# Mutating a nanobody against a Vibrio flavodoxin

The nanobody in this study covered a mostly helical surface of a Vibrio flavodoxin, bordered by loops and a short stretch of strand. Nonpolar, polar and charged side chains all lay within this site.

Target sequence: MIEIPRLVNEKNKWLSAQVDVEFPTAPSLKGKALYLASTGQSQYREIDWVPDDTHSDQALENCYLVDFHRLTVMFAVLQAEKYKTQADKDVIVEFFTQIMLSPPCQLYLGFDDGTPVAAGIITRNDSELLISDIVILPNQHYSDVDHFARVLIKKAGFSASEKIRCVIESD

Starting nanobody sequence: DVQLQASGGGSVQAGGSLRLSCVASQNIDSFLLIGWYRQVPGSQRERVALIVDSWKMYAGSVEGRFTISRDNAKNSIYLQMNNLKPEDSAVYYCRALLNRFYWGQGTQVTVSS

A model of the two together, with the target as the first chain:
């Protein structure tokens, strides 16, 4: 499927706005540019989701909303693992640590035995759900992008009566 | 500005141990990320270990042998290096994130076979 979800632009605008401030740091601006260049090569596909298609209680129980700044730092470090050089990792960390937690995007972390091993972003409106920016390190709970995305869809908490178009971003 | 002073490097035989220390010029309670990095001449700096809150992450090559820790009361960050190998020879740097990244001065570690 080659249709680009409207929410991709909304998510990227939301992230870009985090450094659209009076006194941004130079590394945070470099991180934004690097991130946006990398996300231009992402692929998107629609996924059929039904209630109870994910049954791992531990996967769900170990997945947490990022709701304060120190968790945002963990999220940023995981996002930086997508990048090869330390210089690139540094600017990505600086960029993501500028995030002020707010709608329409929610950051999530998946843990394995207290260690953050998975990260992703949920972006939603009344009719669509975008799961994006998935990072997974070797772990016991989250097997691949599809598995973690389904955990996040369940965390989004929409009812069975809602017709929500679910889209997953992948590299 | 944050100043970081690393020490504890030196020469040791393979299989030996060293403990690196990094003293900050200010209270480290507010540091968001603390880490140790190393550089071999002609190579890029690489991450060895980091702490975010209680979460610790290690490079695969040092896991099980190195331990990062912090002592907020002493404004100090440590790297305990056990079972050292010649491949661990490098200049080691401490690093912190507050409002931006700050680097410490390097300390040389040399492991002879």
């Amino acid at each position: 499927m080659i249709e680009i979800p409207r929410l991709v632009n909304e998510k990227n605008k939301w992230l870009s706005a985090q450094v659209d401030v009076e006194f941004p740091t130079a590394p945070s601006l470099k991180g934004k540019a690097l991130y946006l260049a990398s996300t231009g090569q992402s692929q998107y596909r629609e996924i059929d989701w039904v209630p109870d298609d994910t049954h791992s209680d531990q996967a769900l129980e170990n997945c947490y909303l990022v709701d304060f700044h120190r968790l945002t730092v963990m999220f940023a470090v995981l996002q930086a693992e997508k990048y090869k050089t330390q210089a690139d990792k540094d600017v990505i960390v600086e960029f993501f640590t500028q995030i002020m937690l707010s709608p329409p995007c929610q950051l999530y972390l998946g843990f394995d035995d207290g260690t953050p091993v998975a990260a992703g972003i949920i972006t939603r409106n009344d009719s669509e759900l975008l799961i994006s920016d998935i990072v997974i390190l070797p772990n016991q709970h989250y097997s691949d992008v599809d598995h973690f995305a389904r955990v996040l869809i369940k965390k989004a908490g929409f009812s069975a009566s809602e017709k929500i178009r679910c889209v997953i971003e992948s590299d | 500005d944050v100043q970081l002073q690393a020490s504890g490097g030196g020469s040791v035989q393979a299989g030996g141990s060293l403990r690196l220390s990094c003293v900050a010029s200010q209270n480290i309670d507010s540091f968001l990320l603390i880490g140790w990095y190393r550089q071999v001449p002609g190579s890029q700096r690489e991450r060895v270990a980091l702490i975010v809150d209680s979460w610790k992450m290690y490079a695969g090559s040092v896991e099980g042998r190195f331990t990062i820790s912090r002592d907020n009361a002493k404004n100090s960050i440590y790297l305990q290096m056990n079972n050292l190998k010649p491949e661990d020879s490098a200049v080691y740097y401490c690093r912190a994130l507050l409002n931006r990244f700050y680097w410490g001065q390097g300390t040389q570690v040399t492991v002879s076979s």

All structures and binding effects described here were computed, and confirming them would take experiments. Residues are numbered sequentially along each chain, not by an antibody convention. Each round mutated the working design, the best nanobody so far, and was compared with it.

Round 1. F101L shrank an aromatic residue in CDR3, whose contacts were unknown because the starting design could not be placed reliably on the target. Predicted affinity fell, and F101 stayed. The variant could not be placed either, so no contact explained the loss.

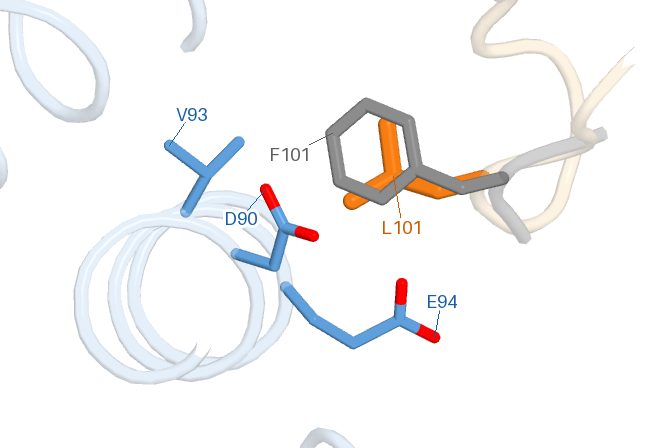
F101L is shown near target D90, V93 and E94, with the old side chain gray, the new one orange and target residues blue. Here and below, any dashes link polar atoms that lie close in one sampled model; the text goes by what most predictions agree on, which may be fewer bonds.

Round 2. L50M replaced a branched CDR2 residue, also without known partners, with flexible methionine. The mutation was predicted to diminish binding and was dropped. The binding geometry remained uncertain, as did the cause.

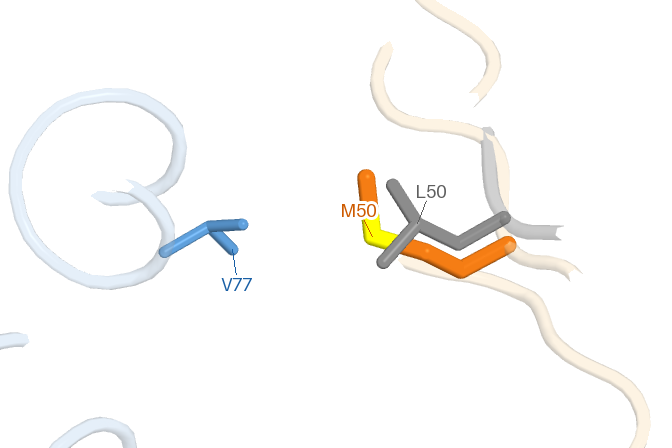
L50M is shown beside target V77.

Round 3. R100T exchanged a long, positive CDR3 residue, its contacts likewise unknown, for a short polar one. Predicted affinity rose, and the mutation was kept. The nanobody now had a defined position, with T100 hydrogen-bonded to target E94. Although arginine can also pair with glutamate, threonine's shorter reach probably suited the spacing better.

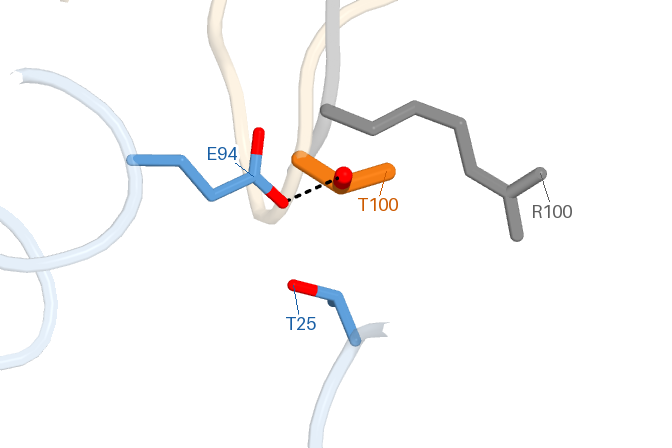
R100T is shown with target T25 and E94.

Round 4. V52I and K56I in CDR2 accompanied the reversion T100R. V52 had rested against target V73 and M74, K56 had no consistent partner, and T100 had bonded to target E94. Predicted affinity decreased, and all three were discarded. The complex became uncertain again, plausibly through losing T100, though the isoleucines may have contributed.

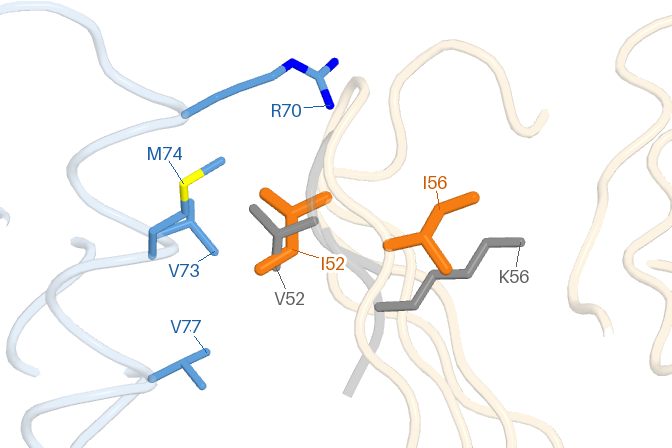
V52I and K56I are shown with target R70, V73, M74 and V77.

Round 5. D53W replaced a CDR2 aspartate that formed a salt bridge with target R70. It was predicted to boost binding and entered the working design. W53 lay against target F68, R70 and M74. Its broad ring probably gained more by covering nonpolar surface than was lost with the charge pair.

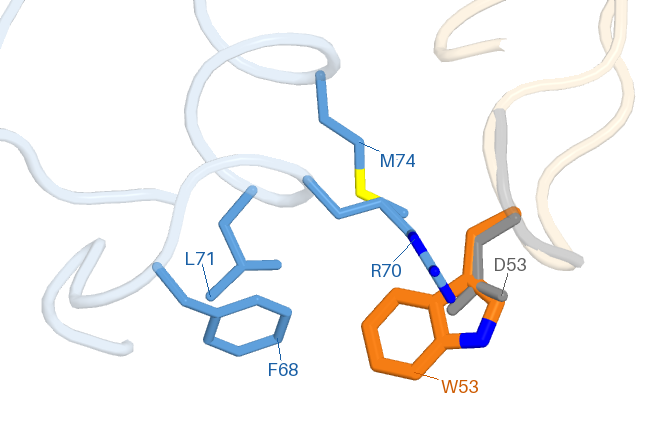
D53W is shown among target F68, R70, L71 and M74.

Round 6. N99Y enlarged a CDR3 residue that only grazed target T25, E94 and Q98. Predicted affinity fell, so N99 remained. The tyrosine found no lasting partner, suggesting that in this setting it added bulk without useful contact.

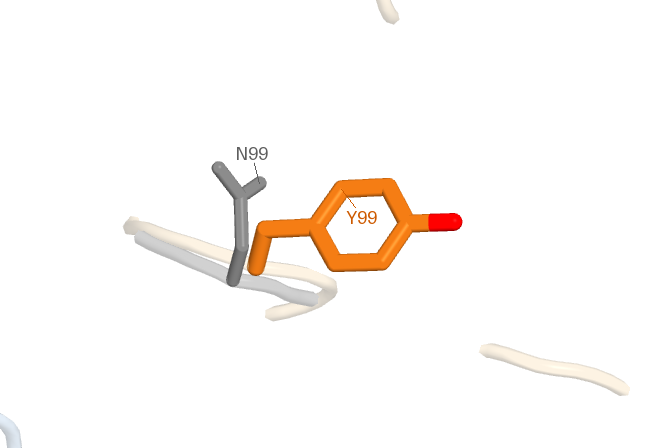
N99Y is shown with no target residue close enough to draw.

Round 7. I34V trimmed a CDR1 residue that made no regular contact with the target. Predicted affinity was essentially unchanged, and I34 was retained. Valine made none either, consistent with a position outside the interface.

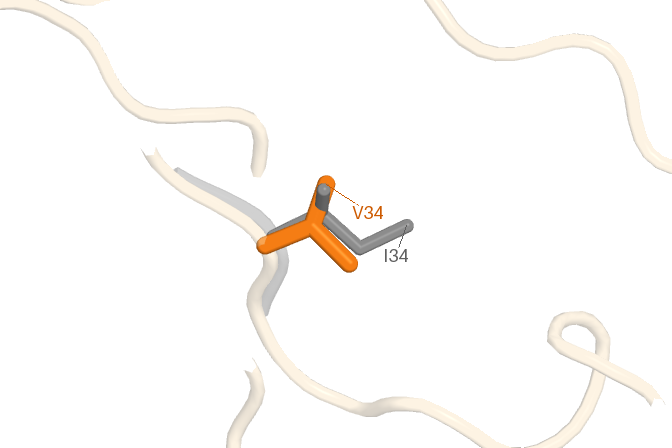
I34V is shown without target residues, none being near enough.

Round 8. L32R put a charge in CDR1, where leucine had touched target H69 and V73. Predicted affinity increased, and R32 was carried forward. Arginine still met V73 and added a hydrogen bond to the backbone of target T97. That bond may have outweighed the accompanying loss of binder W53's contacts with target F68 and M74.

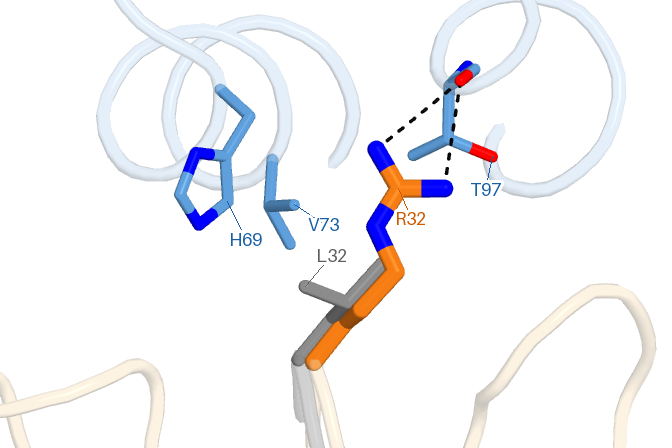
L32R is shown with target H69, V73 and T97.

Round 9. L33R made the same exchange at the next leucine, which also lay against target V73. Predicted affinity fell sharply, and the mutation was rejected. No reliable complex emerged. Perhaps this position faced nonpolar surface too directly to accommodate a long, charged side chain.

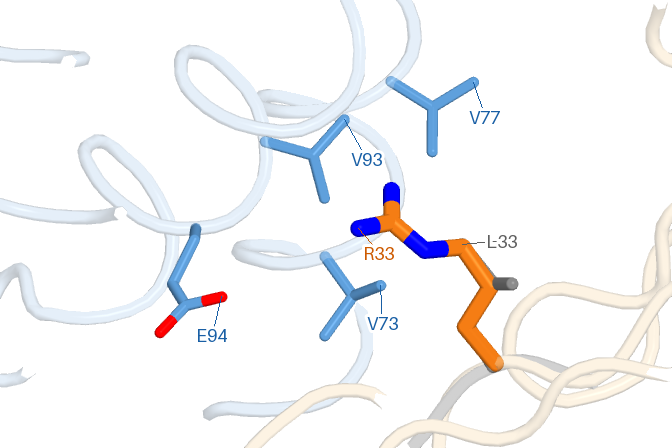
L33R, laid onto the earlier design's pose, is shown with target V73, V77, V93 and E94.

Round 10. L50A cut back a leucine that just brushed target V77. This was predicted to diminish binding greatly, and leucine stayed. The variant lost its defined placement, suggesting that bulk here mattered more than the light contact implied, possibly by supporting CDR2.

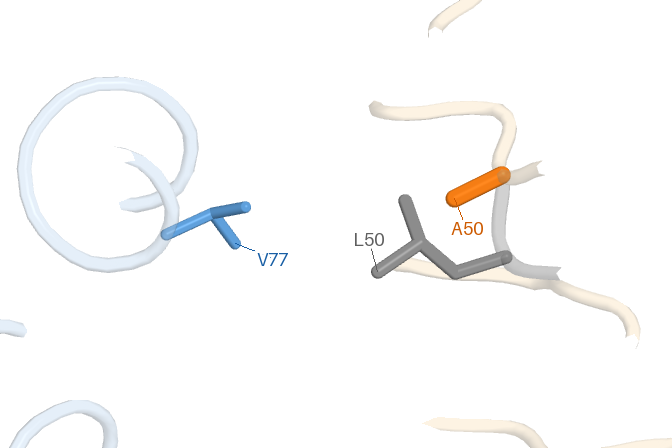
L50A is shown next to target V77.

Round 11. T100A removed the hydroxyl from the residue bonded to target E94. Predicted affinity decreased steeply, so T100 was kept. Alanine had no stable partner, and binder F101 lost contact with target D90. Binder R32, R47 and L50 gained contacts with target H69, Q86 and V77, respectively, but these did not compensate. The threonine's hydrogen bond probably anchored CDR3.

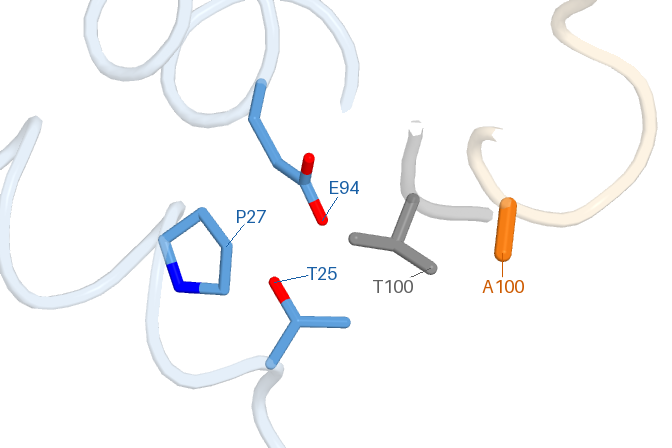
T100A is shown with target T25, P27 and E94.

Round 12. R32L, W55V and N99T altered all three CDRs. R32 had engaged target V73 and the T97 backbone, W55 had covered target M74, V77 and P116, and N99 had skimmed target T25, E94 and Q98. Together they were predicted to diminish binding severely, and none was kept. The nanobody could no longer be positioned with confidence. Since L32 had been compatible with a defined complex earlier, losing the large tryptophan was a plausible cause, but its effect was not isolated.

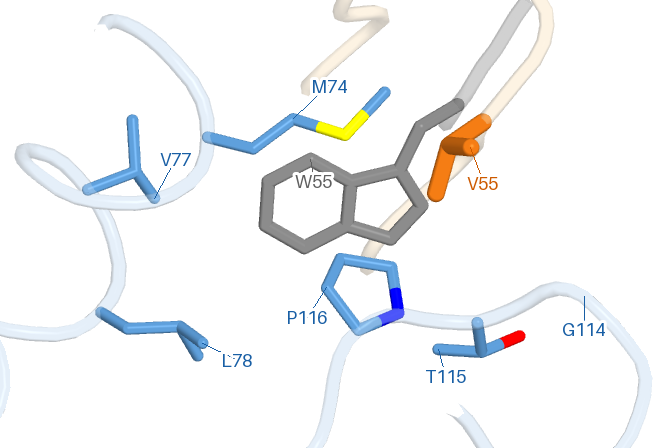
W55V is shown with target M74, V77, L78 and P116 among the surrounding residues.

Round 13. L50I moved the branch point of the side chain that lightly touched target V77. Predicted affinity rose, and I50 joined the working design. Isoleucine sat more firmly against V77, and binder R47 gained a backbone hydrogen bond to target Q86. Given the results with methionine and alanine, this position seemed to favor a substantial, branched nonpolar residue.

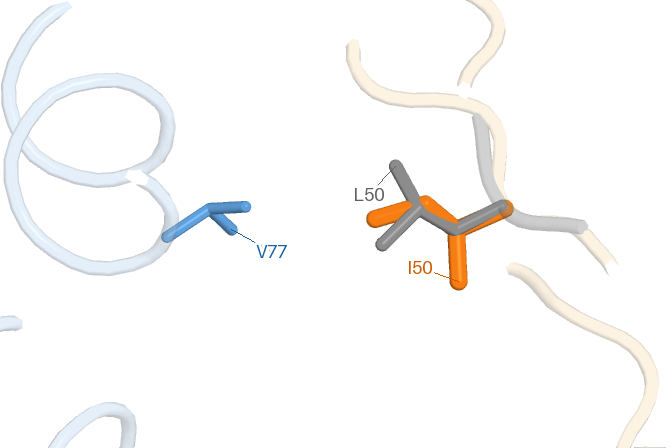
L50I is shown alongside target V77.

Round 14. F31L, R32D and N99Y came together. F31 had no consistent partner, R32 had touched target V73 and T97 while bonding to the latter's backbone, and N99 had made a backbone hydrogen bond to target Q98. The combination was predicted to boost binding, and all three were adopted. L31 remained unengaged, while D32 met target H69 and V73 and hydrogen-bonded to H69. Y99 kept the Q98 bond, lay against target T25 and Q98, and bonded to the backbone of target F23. Binder W55 also reached target L78. The contrast with round 6 suggested that tyrosine's fit depended on its surroundings, though no single mutation could be credited.

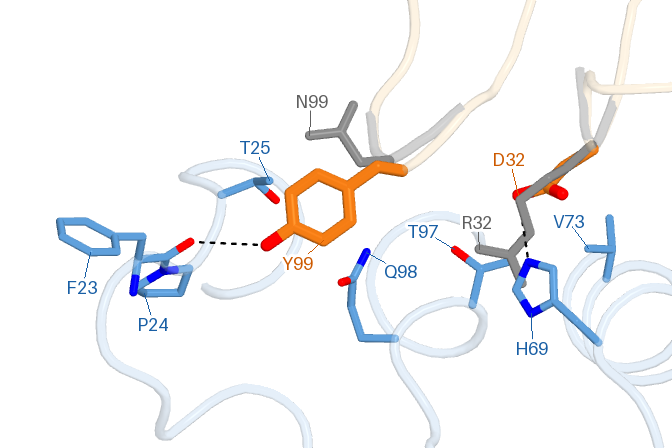
N99Y and R32D are shown with target F23, T25, H69, V73, T97 and Q98 among their neighbors.

Round 15. D32H replaced the aspartate that touched target V73 and bonded to target H69. Predicted affinity fell a long way, and D32 stayed. Histidine touched both residues but lacked the hydrogen bond. Binder W53 also parted from target F68, and binder Y99 from target F23 and T25, so the bond may have helped align several loops.

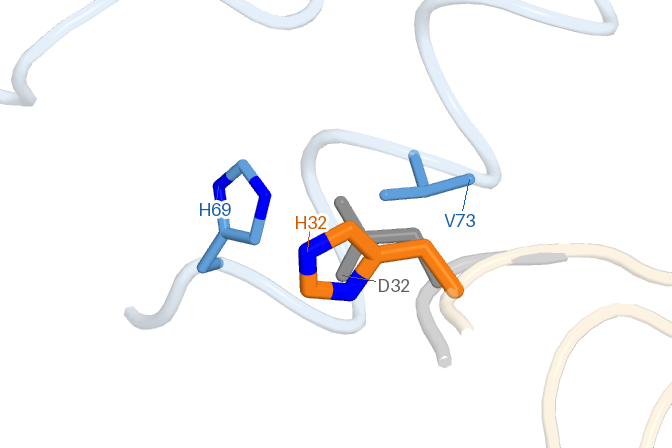
D32H is shown with target H69 and V73.

Round 16. R95K, Y99F and T100Y changed CDR3. R95 had formed a salt bridge with target D90, Y99 had engaged target F23, T25 and Q98, and T100 had bonded to target E94. Predicted affinity decreased, and the working design stood. K95 preserved the salt bridge, but F99 only grazed E94 and Q98, and Y100 rested on T25. Binder V52 and W53 both lost target M74. The missing hydrogen bonds at positions 99 and 100 were a likely cause, although the effects could not be separated.

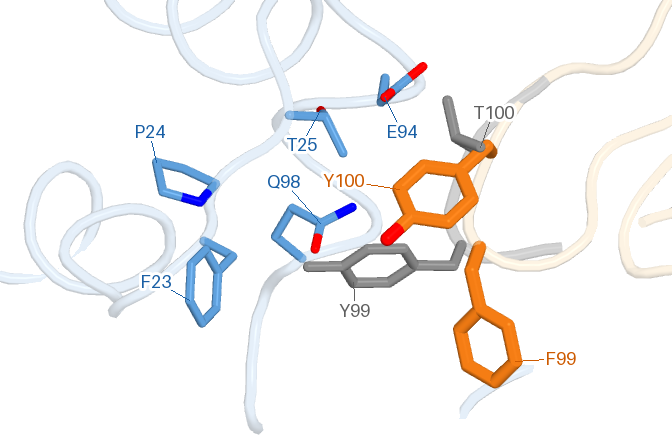
Y99F and T100Y are shown with target F23, P24, T25, E94 and Q98.

Round 17. L33F, W53F and R95Y were combined. L33 had brushed target V77, W53 had covered target F68, R70 and M74, and R95 had paired with target D90. Predicted affinity fell steeply, and the set was discarded. With no dependable complex, the cause was unclear; crowding at 33, a smaller ring at 53 and lost charge at 95 were all possible.

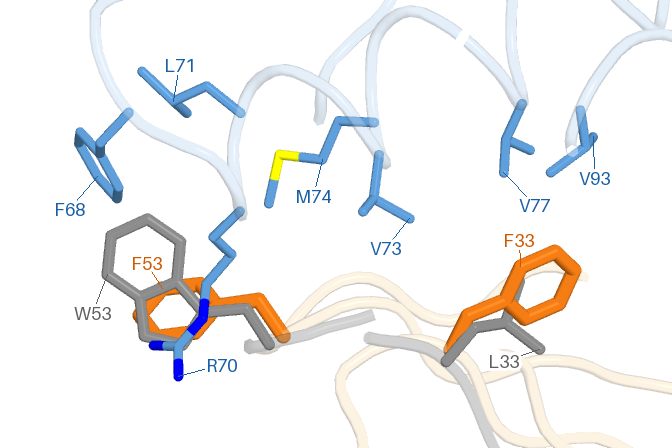
W53F and L33F are shown with target residues including F68, R70, V73, M74 and V77.

The best design was the one from round 14, differing from the start by F31L, L32D, L50I, D53W, N99Y and R100T. Its predicted affinity had increased greatly, and its interface was modelled with confidence.

Final nanobody sequence: DVQLQASGGGSVQAGGSLRLSCVASQNIDSLDLIGWYRQVPGSQRERVAIIVWSWKMYAGSVEGRFTISRDNAKNSIYLQMNNLKPEDSAVYYCRALLYTFYWGQGTQVTVSS

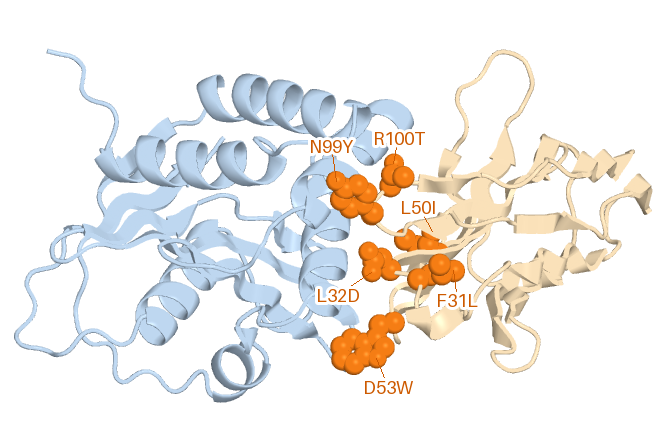
The final complex is shown with the target pale blue, the binder pale orange and side chains that differ from the start as orange spheres.

Overall, the predictions favored nonpolar coverage of target F68, V73, M74, V77 and L78, supplied by branched residues at binder positions 50 and 52 and tryptophans at 53 and 55. Around that patch they favored well-spaced polar partners, most clearly binder T100 for target E94. Binder D32 bonded to target H69, and binder Y99, in the right surroundings, reached the backbone of target F23. Binder R95 and R47 supplied positive charges for target D90 and E81, while the ring of binder F101 covered target D90 and V93. The predictions disfavored arginine at binder position 33, histidine at 32, alanine or methionine at 50, leucine at 101, and every tested variant that gave up T100. Shrinking either tryptophan also looked risky, although this was tried only alongside other mutations.